The target is the histidine biosynthesis bifunctional protein HisIE from Actinomycetes.

Target sequence: MAAIIQQHDTGEVLMLGWMDDEALRRTLTSGRVTFWSRSRQTYWRKGDTSGHQQLVRSAARDCDGDALLIQVHQVGAACHTGTRTCFDGRALPVVEGPAPADA

Starting nanobody, numbered sequentially along its chain: QVQLVESGGGLVQPGGSLRLSCAASGSISSFILVGWYRQAPGEQRESVASMLDTGKTLYADSVKGRFTISRDNAKNTVALQMNSLKPEDTAVYYCHAILVVNRRLNHYWGQGTQVTVSS

In silico complex, binder last:
């Protein structure tokens, strides 16, 4: 299932990863975010190589129970590209939605 | 404060069965994960069986088909049914829980119960 990783105090969305039930169990029991890599078919604990750990503060399921919100303290950069978030510098052009009507 | 107390350990012959129970001595209004770990002398503590808040169960490969984790919410207890016991199942078994207390994840461990499988 998809796991949204968010900085616990600022609300900044850091990245999206993938967890199966075992990855979730490891995350909850260790206090360190652990993902399932579909491409490598293995578990990986965030920050084991880089030191940029994601230290768990809270966890919740979405309303349907098929996605996770994991609030963390992020040590350093969350993205493997070296940026704080995986969305930095990747904005898409948009046409803004209409402003809501005033009361 | 939640406290966990294990019971049901003992000496049993190979092929026998035991049922471990873990009672919580406080309110557990919500828990994220409960489970059982074991540790034999000179070995690292290993996960044996876990149950997530969804009721999904996870087992170590070495116990699949022989052990069953269950929960009784009314009694605040978690049980481990151990069938077809082998000498290699000999260990101290620990109850473990992760609960939400004051909006934070808290980890709780029991003191352990000895299981010995010997002829």
């Amino acid at each position: 299932m998809a796991a949204i990783i968010q900085q616990h105090d600022t609300g900044e969305v850091l990245m999206l990863g993938w967890m199966d039930d075992e990855a979730l169990r490891r995350t909850l029991t260790s206090g360190r975010v652990t993902f399932w890599s579909r491409s490598r078919q293995t578990y990986w604990r965030k920050g084991d190589t880089s030191g940029h750990q994601q230290l768990v503060r809270s966890a919740a399921r979405d309303c349907d129970g098929d996605a996770l919100l994991i609030q963390v303290h992020q040590v350093g950069a969350a993205c493997h590209t070296g940026t704080r978030t995986c969305f930095d510098g990747r904005a898409l052009p948009v046409v803004e939605g209409p402003a809501p009507a005033d009361a | 404060q939640v406290q966990l107390v294990e019971s049901g350990g003992g000496l049993v012959q190979p092929g026998g069965s035991l049922r471990l129970s873990c009672a919580a001595s406080g309110s557990i209004s919500s828990f994220i994960l409960v489970g059982w770990y074991r540790q034999a002398p000179g070995e690292q503590r290993e996960s044996v069986a876990s149950m997530l808040d969804t009721g999904k169960t996870l087992y170590a490969d070495s116990v699949k088909g022989r052990f069953t984790i269950s929960r009784d919410n009314a009694k605040n207890t978690v049980a481990l049914q151990m069938n077809s016991l082998k000498p290699e199942d000999t260990a101290v078994y620990y109850c473990h829980a992760i609960l939400v207390v004051n909006r934070r994840l808290n980890h709780y461990w029991g003191q352990g119960t000895q299981v010995t499988v010997s002829s």

All structures and outcomes here come from computation, and none has been measured in an experiment.

## Variant 1

Problem: The binder's Asp53, in CDR2, forms a salt bridge with target Arg61. What does Asp53→Trp do?

Solution: The variant ranks far lower than the starting design, which remains the current lead. No reliable pose emerges, but a bulky, neutral indole cannot form a salt bridge, which probably explains the loss.

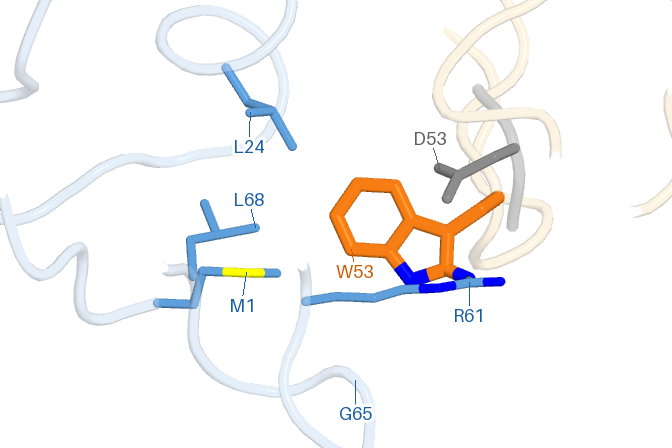
Asp53→Trp near target Leu24, Arg61 and Leu68, with the old side chain gray, the new one orange and target residues blue. Dashes in these pictures mark polar contacts in a single prediction; some don't hold up in repeat predictions, and the text doesn't count them.

## Variant 2

Problem: The binder's Leu105, in CDR3, grazes target Leu28, Val56, Ser58 and Ala59. How does Leu105→Gly fare?

Solution: The rank is about the same, and the lead stays. Glycine makes no lasting contact, and the binder's Ile32, Leu33 and His107 each lose one. The contacts do not explain why this costs so little.

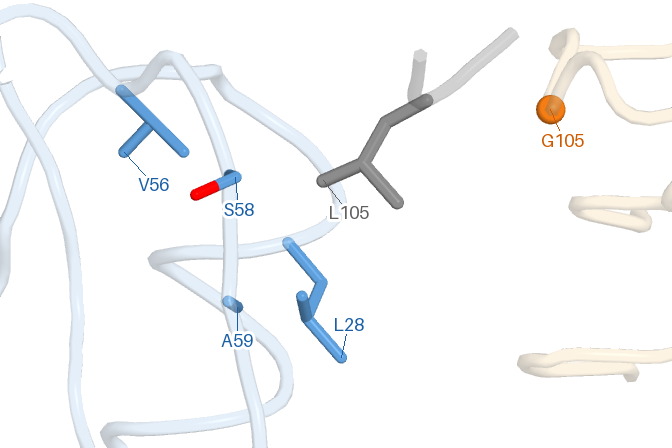
Leu105→Gly beside target Leu28, Val56, Ser58 and Ala59.

## Variant 3

Problem: What about Leu105→Ile, at the same lightly touched patch?

Solution: This mutation is predicted to destabilize the complex and is dropped. The pose is uncertain, but isoleucine branches next to the backbone and may fit poorly where leucine and glycine are accommodated.

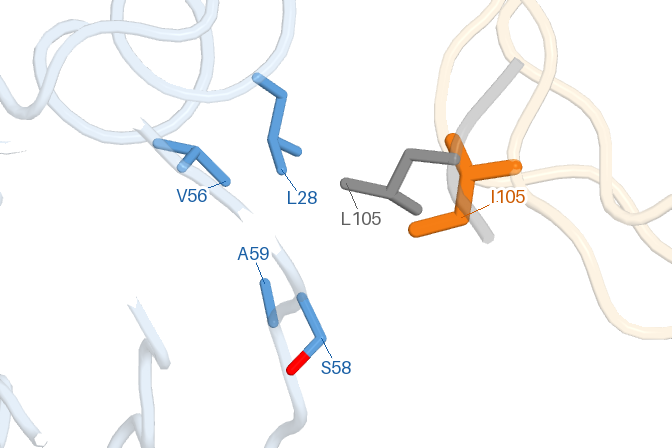
Leu105→Ile beside target Leu28, Val56, Ser58 and Ala59.

## Variant 4

Problem: The binder's Leu33, in CDR1, rests against target Arg25 and Thr29, while its Ile98, in CDR3, meets target Leu28 and Thr29. What follows from Leu33→Tyr/Ile98→Leu?

Solution: The pair ranks lower and is set aside, with no dependable pose. Either mutation could disturb the packing around target Thr29.

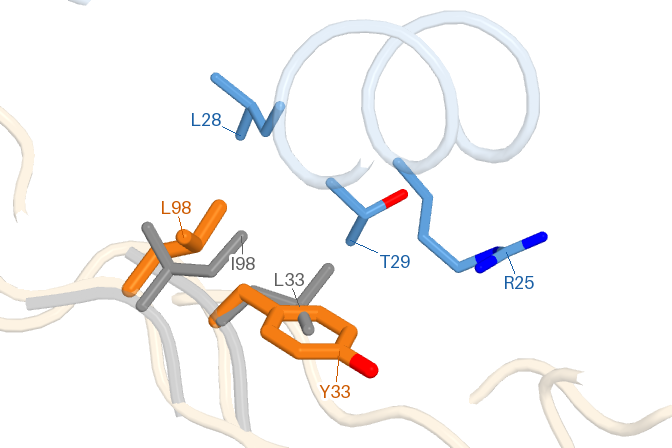
Leu33→Tyr/Ile98→Leu with target Arg25, Leu28 and Thr29.

## Variant 5

Problem: Leu33→Phe/Asp53→Ser replaces both the leucine against target Arg25 and Thr29 and the aspartate paired with target Arg61. Where does it rank?

Solution: It ranks far lower than the current lead and cannot be placed with confidence. Loss of the salt bridge is a plausible cause, though the phenylalanine may contribute.

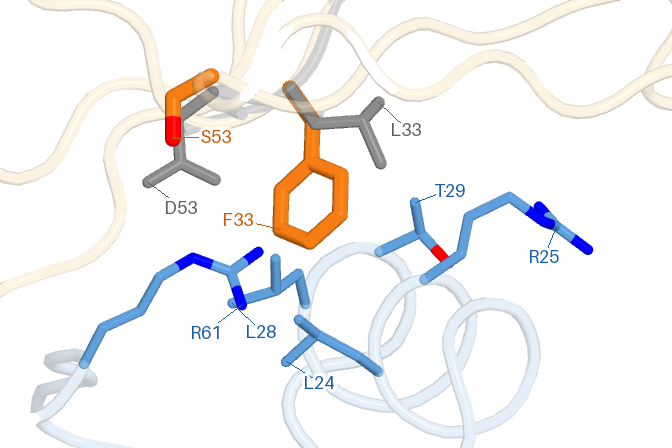
Leu33→Phe/Asp53→Ser laid onto the earlier pose, near target Arg25, Thr29 and Arg61.

## Variant 6

Problem: The binder's Leu105 only brushes target Leu28 and the nearby strand. Does the small, polar replacement Leu105→Ser matter?

Solution: Predicted stability is essentially unchanged, so the lead holds. Serine finds no steady partner, and the binder's Ile32, Leu33 and Ile98 each lose a contact. As with glycine, a small residue seems tolerable here.

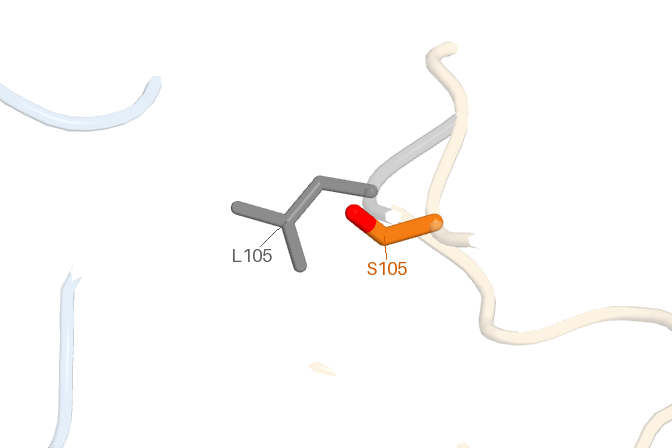
Leu105→Ser, with the old binder laid onto the new pose and no target residue close enough to draw.

## Variant 7

Problem: The binder's Asn106, in CDR3, has no persistent contact with the target. What comes of Asn106→Gln?

Solution: The variant ranks higher and becomes the current lead. Glutamine makes no persistent contact either, although the binder's Asp53 now packs against target Arg61 in addition to pairing with its charge. The effect may be indirect, since contacts at the mutated position do not explain it.

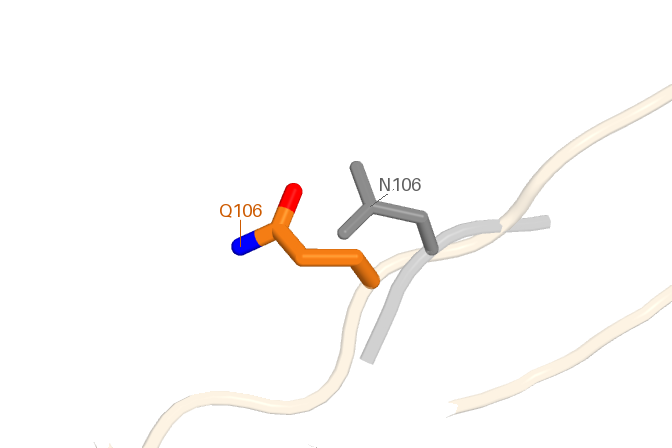
Asn106→Gln, with no target residue near enough to show.

## Variant 8

Problem: In the new lead, the binder's Ile32 touches target Leu28, and its Leu33 touches target Arg25, Leu28 and Thr29. How does Ile32→Leu/Leu33→His compare?

Solution: The pair is predicted to stabilize the complex, and both mutations are carried forward. Leu32 still meets target Leu28, while His33 rests on target Thr29. The binder's Leu52 trades target Leu24 for Arg25. Leucine may fit its hydrophobic neighbor better, or histidine may suit the polar threonine, but neither can be credited alone.

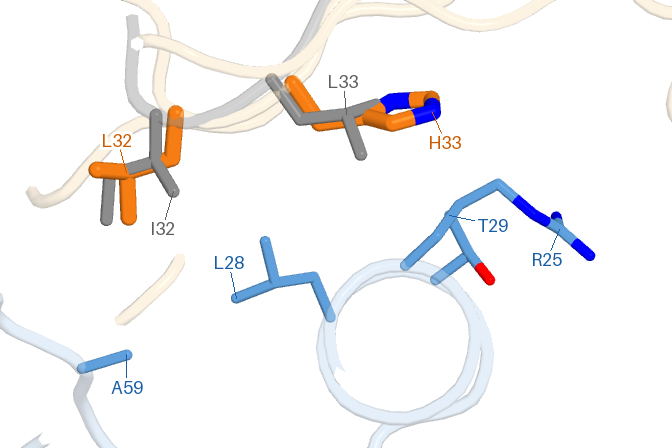
Ile32→Leu/Leu33→His with target Arg25, Leu28, Thr29 and Ala59.

## Variant 9

Problem: The binder's Leu58, in CDR2, lies against Asp21 and Arg25 on the target helix. What does Leu58→Ile change?

Solution: It ranks about level with the current lead and is not adopted. Isoleucine touches the same two residues, suggesting that either branching pattern can cover this surface.

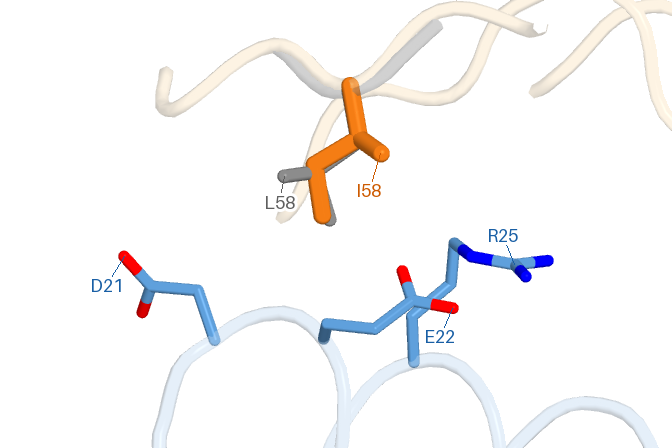
Leu58→Ile beside target Asp21, Glu22 and Arg25.

## Variant 10

Problem: The binder's Asp53 packs and pairs with target Arg61, and its Leu58 covers target Asp21 and Arg25. What happens with Asp53→Thr/Leu58→Ala?

Solution: The variant ranks far lower and is discarded. Thr53 hardly reaches target Arg61, Ala58 retains only target Arg25, and the binder's Ser50 and Thr54 lose contacts too. Lost charge pairing and reduced packing could both be responsible.

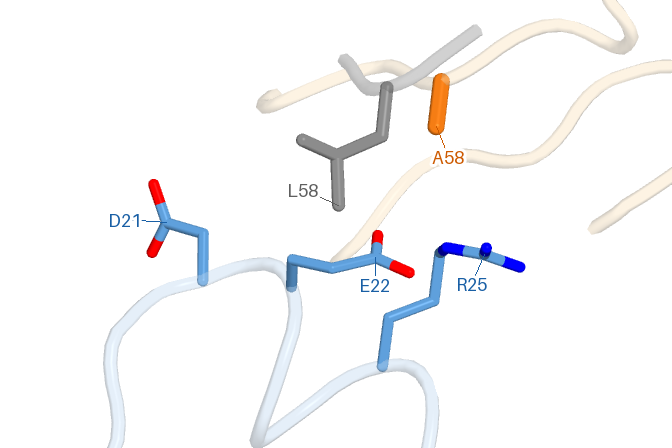
Leu58→Ala beside target Asp21, Glu22 and Arg25.

## Variant 11

Problem: The binder's Leu52 contacts target Asp21 and Arg25. Its Leu105 by now sits against target Leu28, Val56 and Ser58, with a backbone-to-backbone hydrogen bond to target Arg57. How does Leu52→Gly/Leu105→Phe fare?

Solution: A large destabilization is predicted, and the lead stands. With no trustworthy pose, we can only infer that glycine leaves a gap, phenylalanine crowds the target strand, or both.

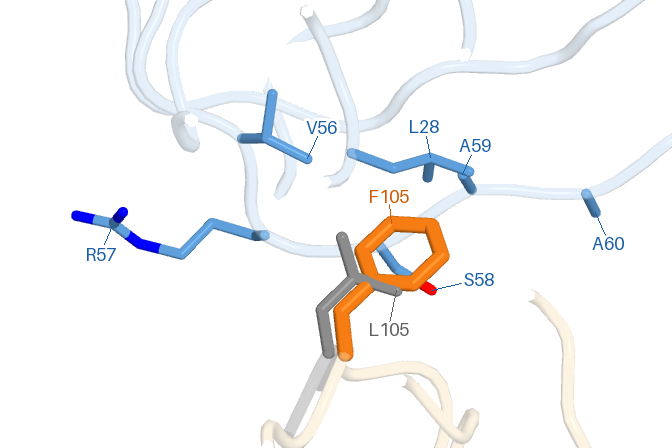
Leu105→Phe laid onto the earlier pose, near target Leu28, Val56, Arg57 and Ser58.

## Variant 12

Problem: The binder's Arg103, in CDR3, skims target Arg57, Ser58 and Gln71. What is the effect of removing its charge with Arg103→Asn?

Solution: The rank hardly moves, and the lead keeps its arginine. Asparagine skims the same residues, so this position probably contributes little.

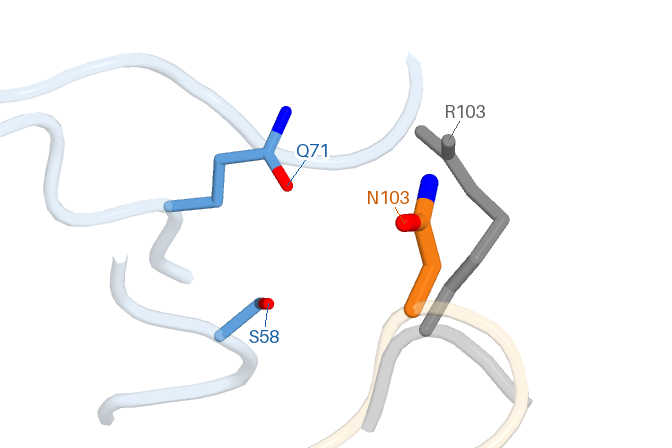
Arg103→Asn near target Ser58 and Gln71.

## Variant 13

Problem: The binder's Leu52 and Leu58 both lean on the charged target residues Asp21 and Arg25. How does the polar pair Leu52→Asn/Leu58→Glu do?

Solution: It ranks far lower and is not kept. No convincing pose is found. This stretch of helix may prefer nonpolar cover despite its charges, and glutamate could also be repelled by target Asp21 and Glu22.

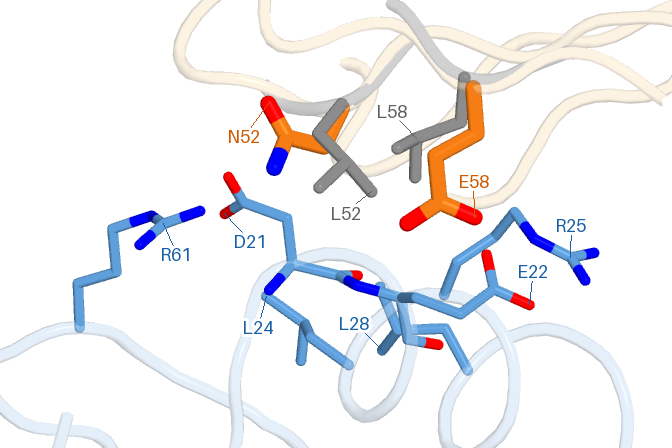
Leu52→Asn/Leu58→Glu laid onto the earlier pose, near target Asp21, Glu22, Leu24 and Arg25.

## Variant 14

Problem: Consider again the binder's Leu105, nestled against target Leu28, Val56 and Ser58 and hydrogen-bonded to target Arg57. What does Leu105→Phe do alone?

Solution: It is predicted to destabilize the complex greatly, so leucine stays. The pose is again unresolved, but the ring is probably too bulky for this site. This mutation could account for variant 11 by itself, which leaves the cost of Leu52→Gly unknown.

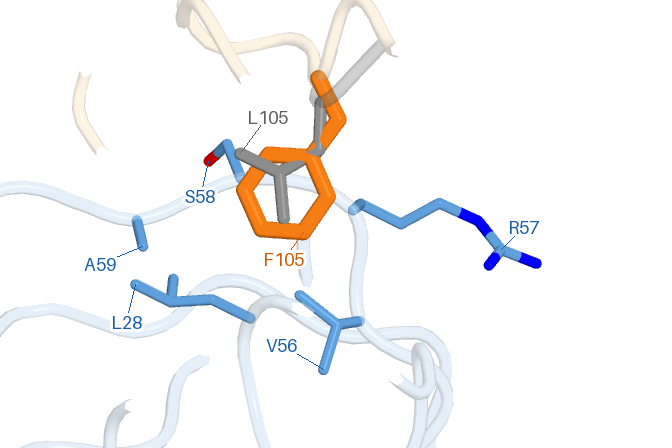
Leu105→Phe beside target Leu28, Val56, Arg57, Ser58 and Ala59.

## Variant 15

Problem: Asp53→Glu keeps the charge of the binder residue bridging to target Arg61 and adds one methylene. Where does it rank?

Solution: Glutamate ranks far lower, leaving the lead unchanged, and yields no reliable pose. Charge alone appears insufficient, and the salt bridge likely depends on aspartate's shorter reach.

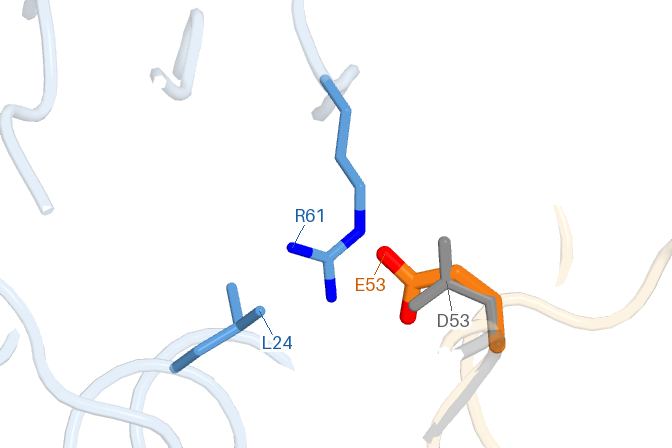
Asp53→Glu laid onto the earlier pose, near target Leu24 and Arg61.

## Variant 16

Problem: The binder's Leu58 covers target Asp21 and Arg25. What does an aromatic ring do there, in Leu58→Phe?

Solution: The variant ranks higher and becomes the current lead. Phe58 keeps both contacts and adds target Glu22. The binder's Leu52 shifts from target Arg25 back to Leu24, while its Ser50 and Thr54 each lose a contact. The broad ring probably covers more of the helix and may interact favorably with the target arginine.

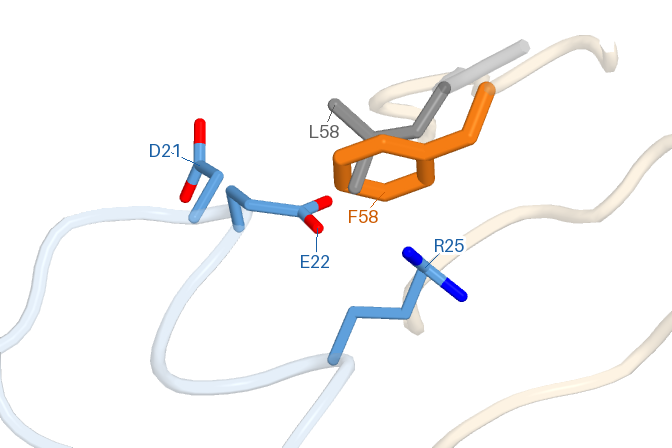
Leu58→Phe beside target Asp21, Glu22 and Arg25.

## What the target wants

The best design overall is variant 16, which carries Ile32→Leu/Leu33→His/Leu58→Phe/Asn106→Gln and ranks far higher than the start.

Final sequence: QVQLVESGGGLVQPGGSLRLSCAASGSISSFLHVGWYRQAPGEQRESVASMLDTGKTFYADSVKGRFTISRDNAKNTVALQMNSLKPEDTAVYYCHAILVVNRRLQHYWGQGTQVTVSS

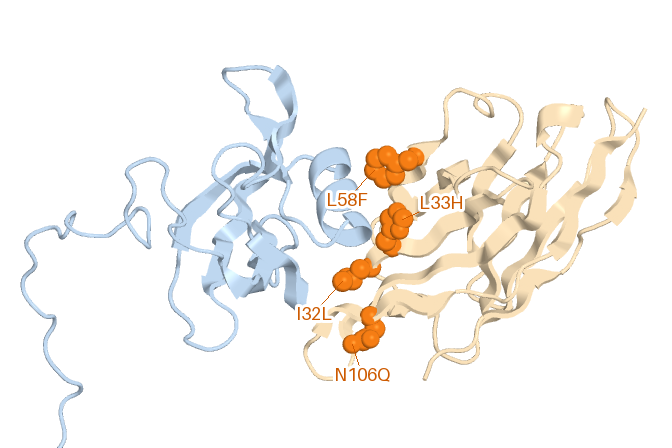
The final complex, with the target pale blue, the binder pale orange and the side chains that differ from the start as orange spheres.

The predictions favor aspartate at binder position 53, paired with target Arg61. Every variant replacing it ranks far lower, even when the charge is kept.

Along the target helix from Asp21 to Thr29, they favor mostly nonpolar cover from the binder's Leu32, Leu52, Phe58 and Ile98, with His33 against target Arg25 and Thr29. Phenylalanine is the best residue tried at binder position 58, whereas Leu32 and His33 are supported only as a pair. Making binder positions 52 and 58 polar together is disfavored, as is Leu33→Tyr/Ile98→Leu.

At the target strand, the modelled binder uses Leu105 for packing and a backbone hydrogen bond. Small residues are tolerated there in the starting design, but isoleucine and phenylalanine are predicted to weaken binding. Next door, the predictions favor glutamine at binder position 106, even without a steady target contact.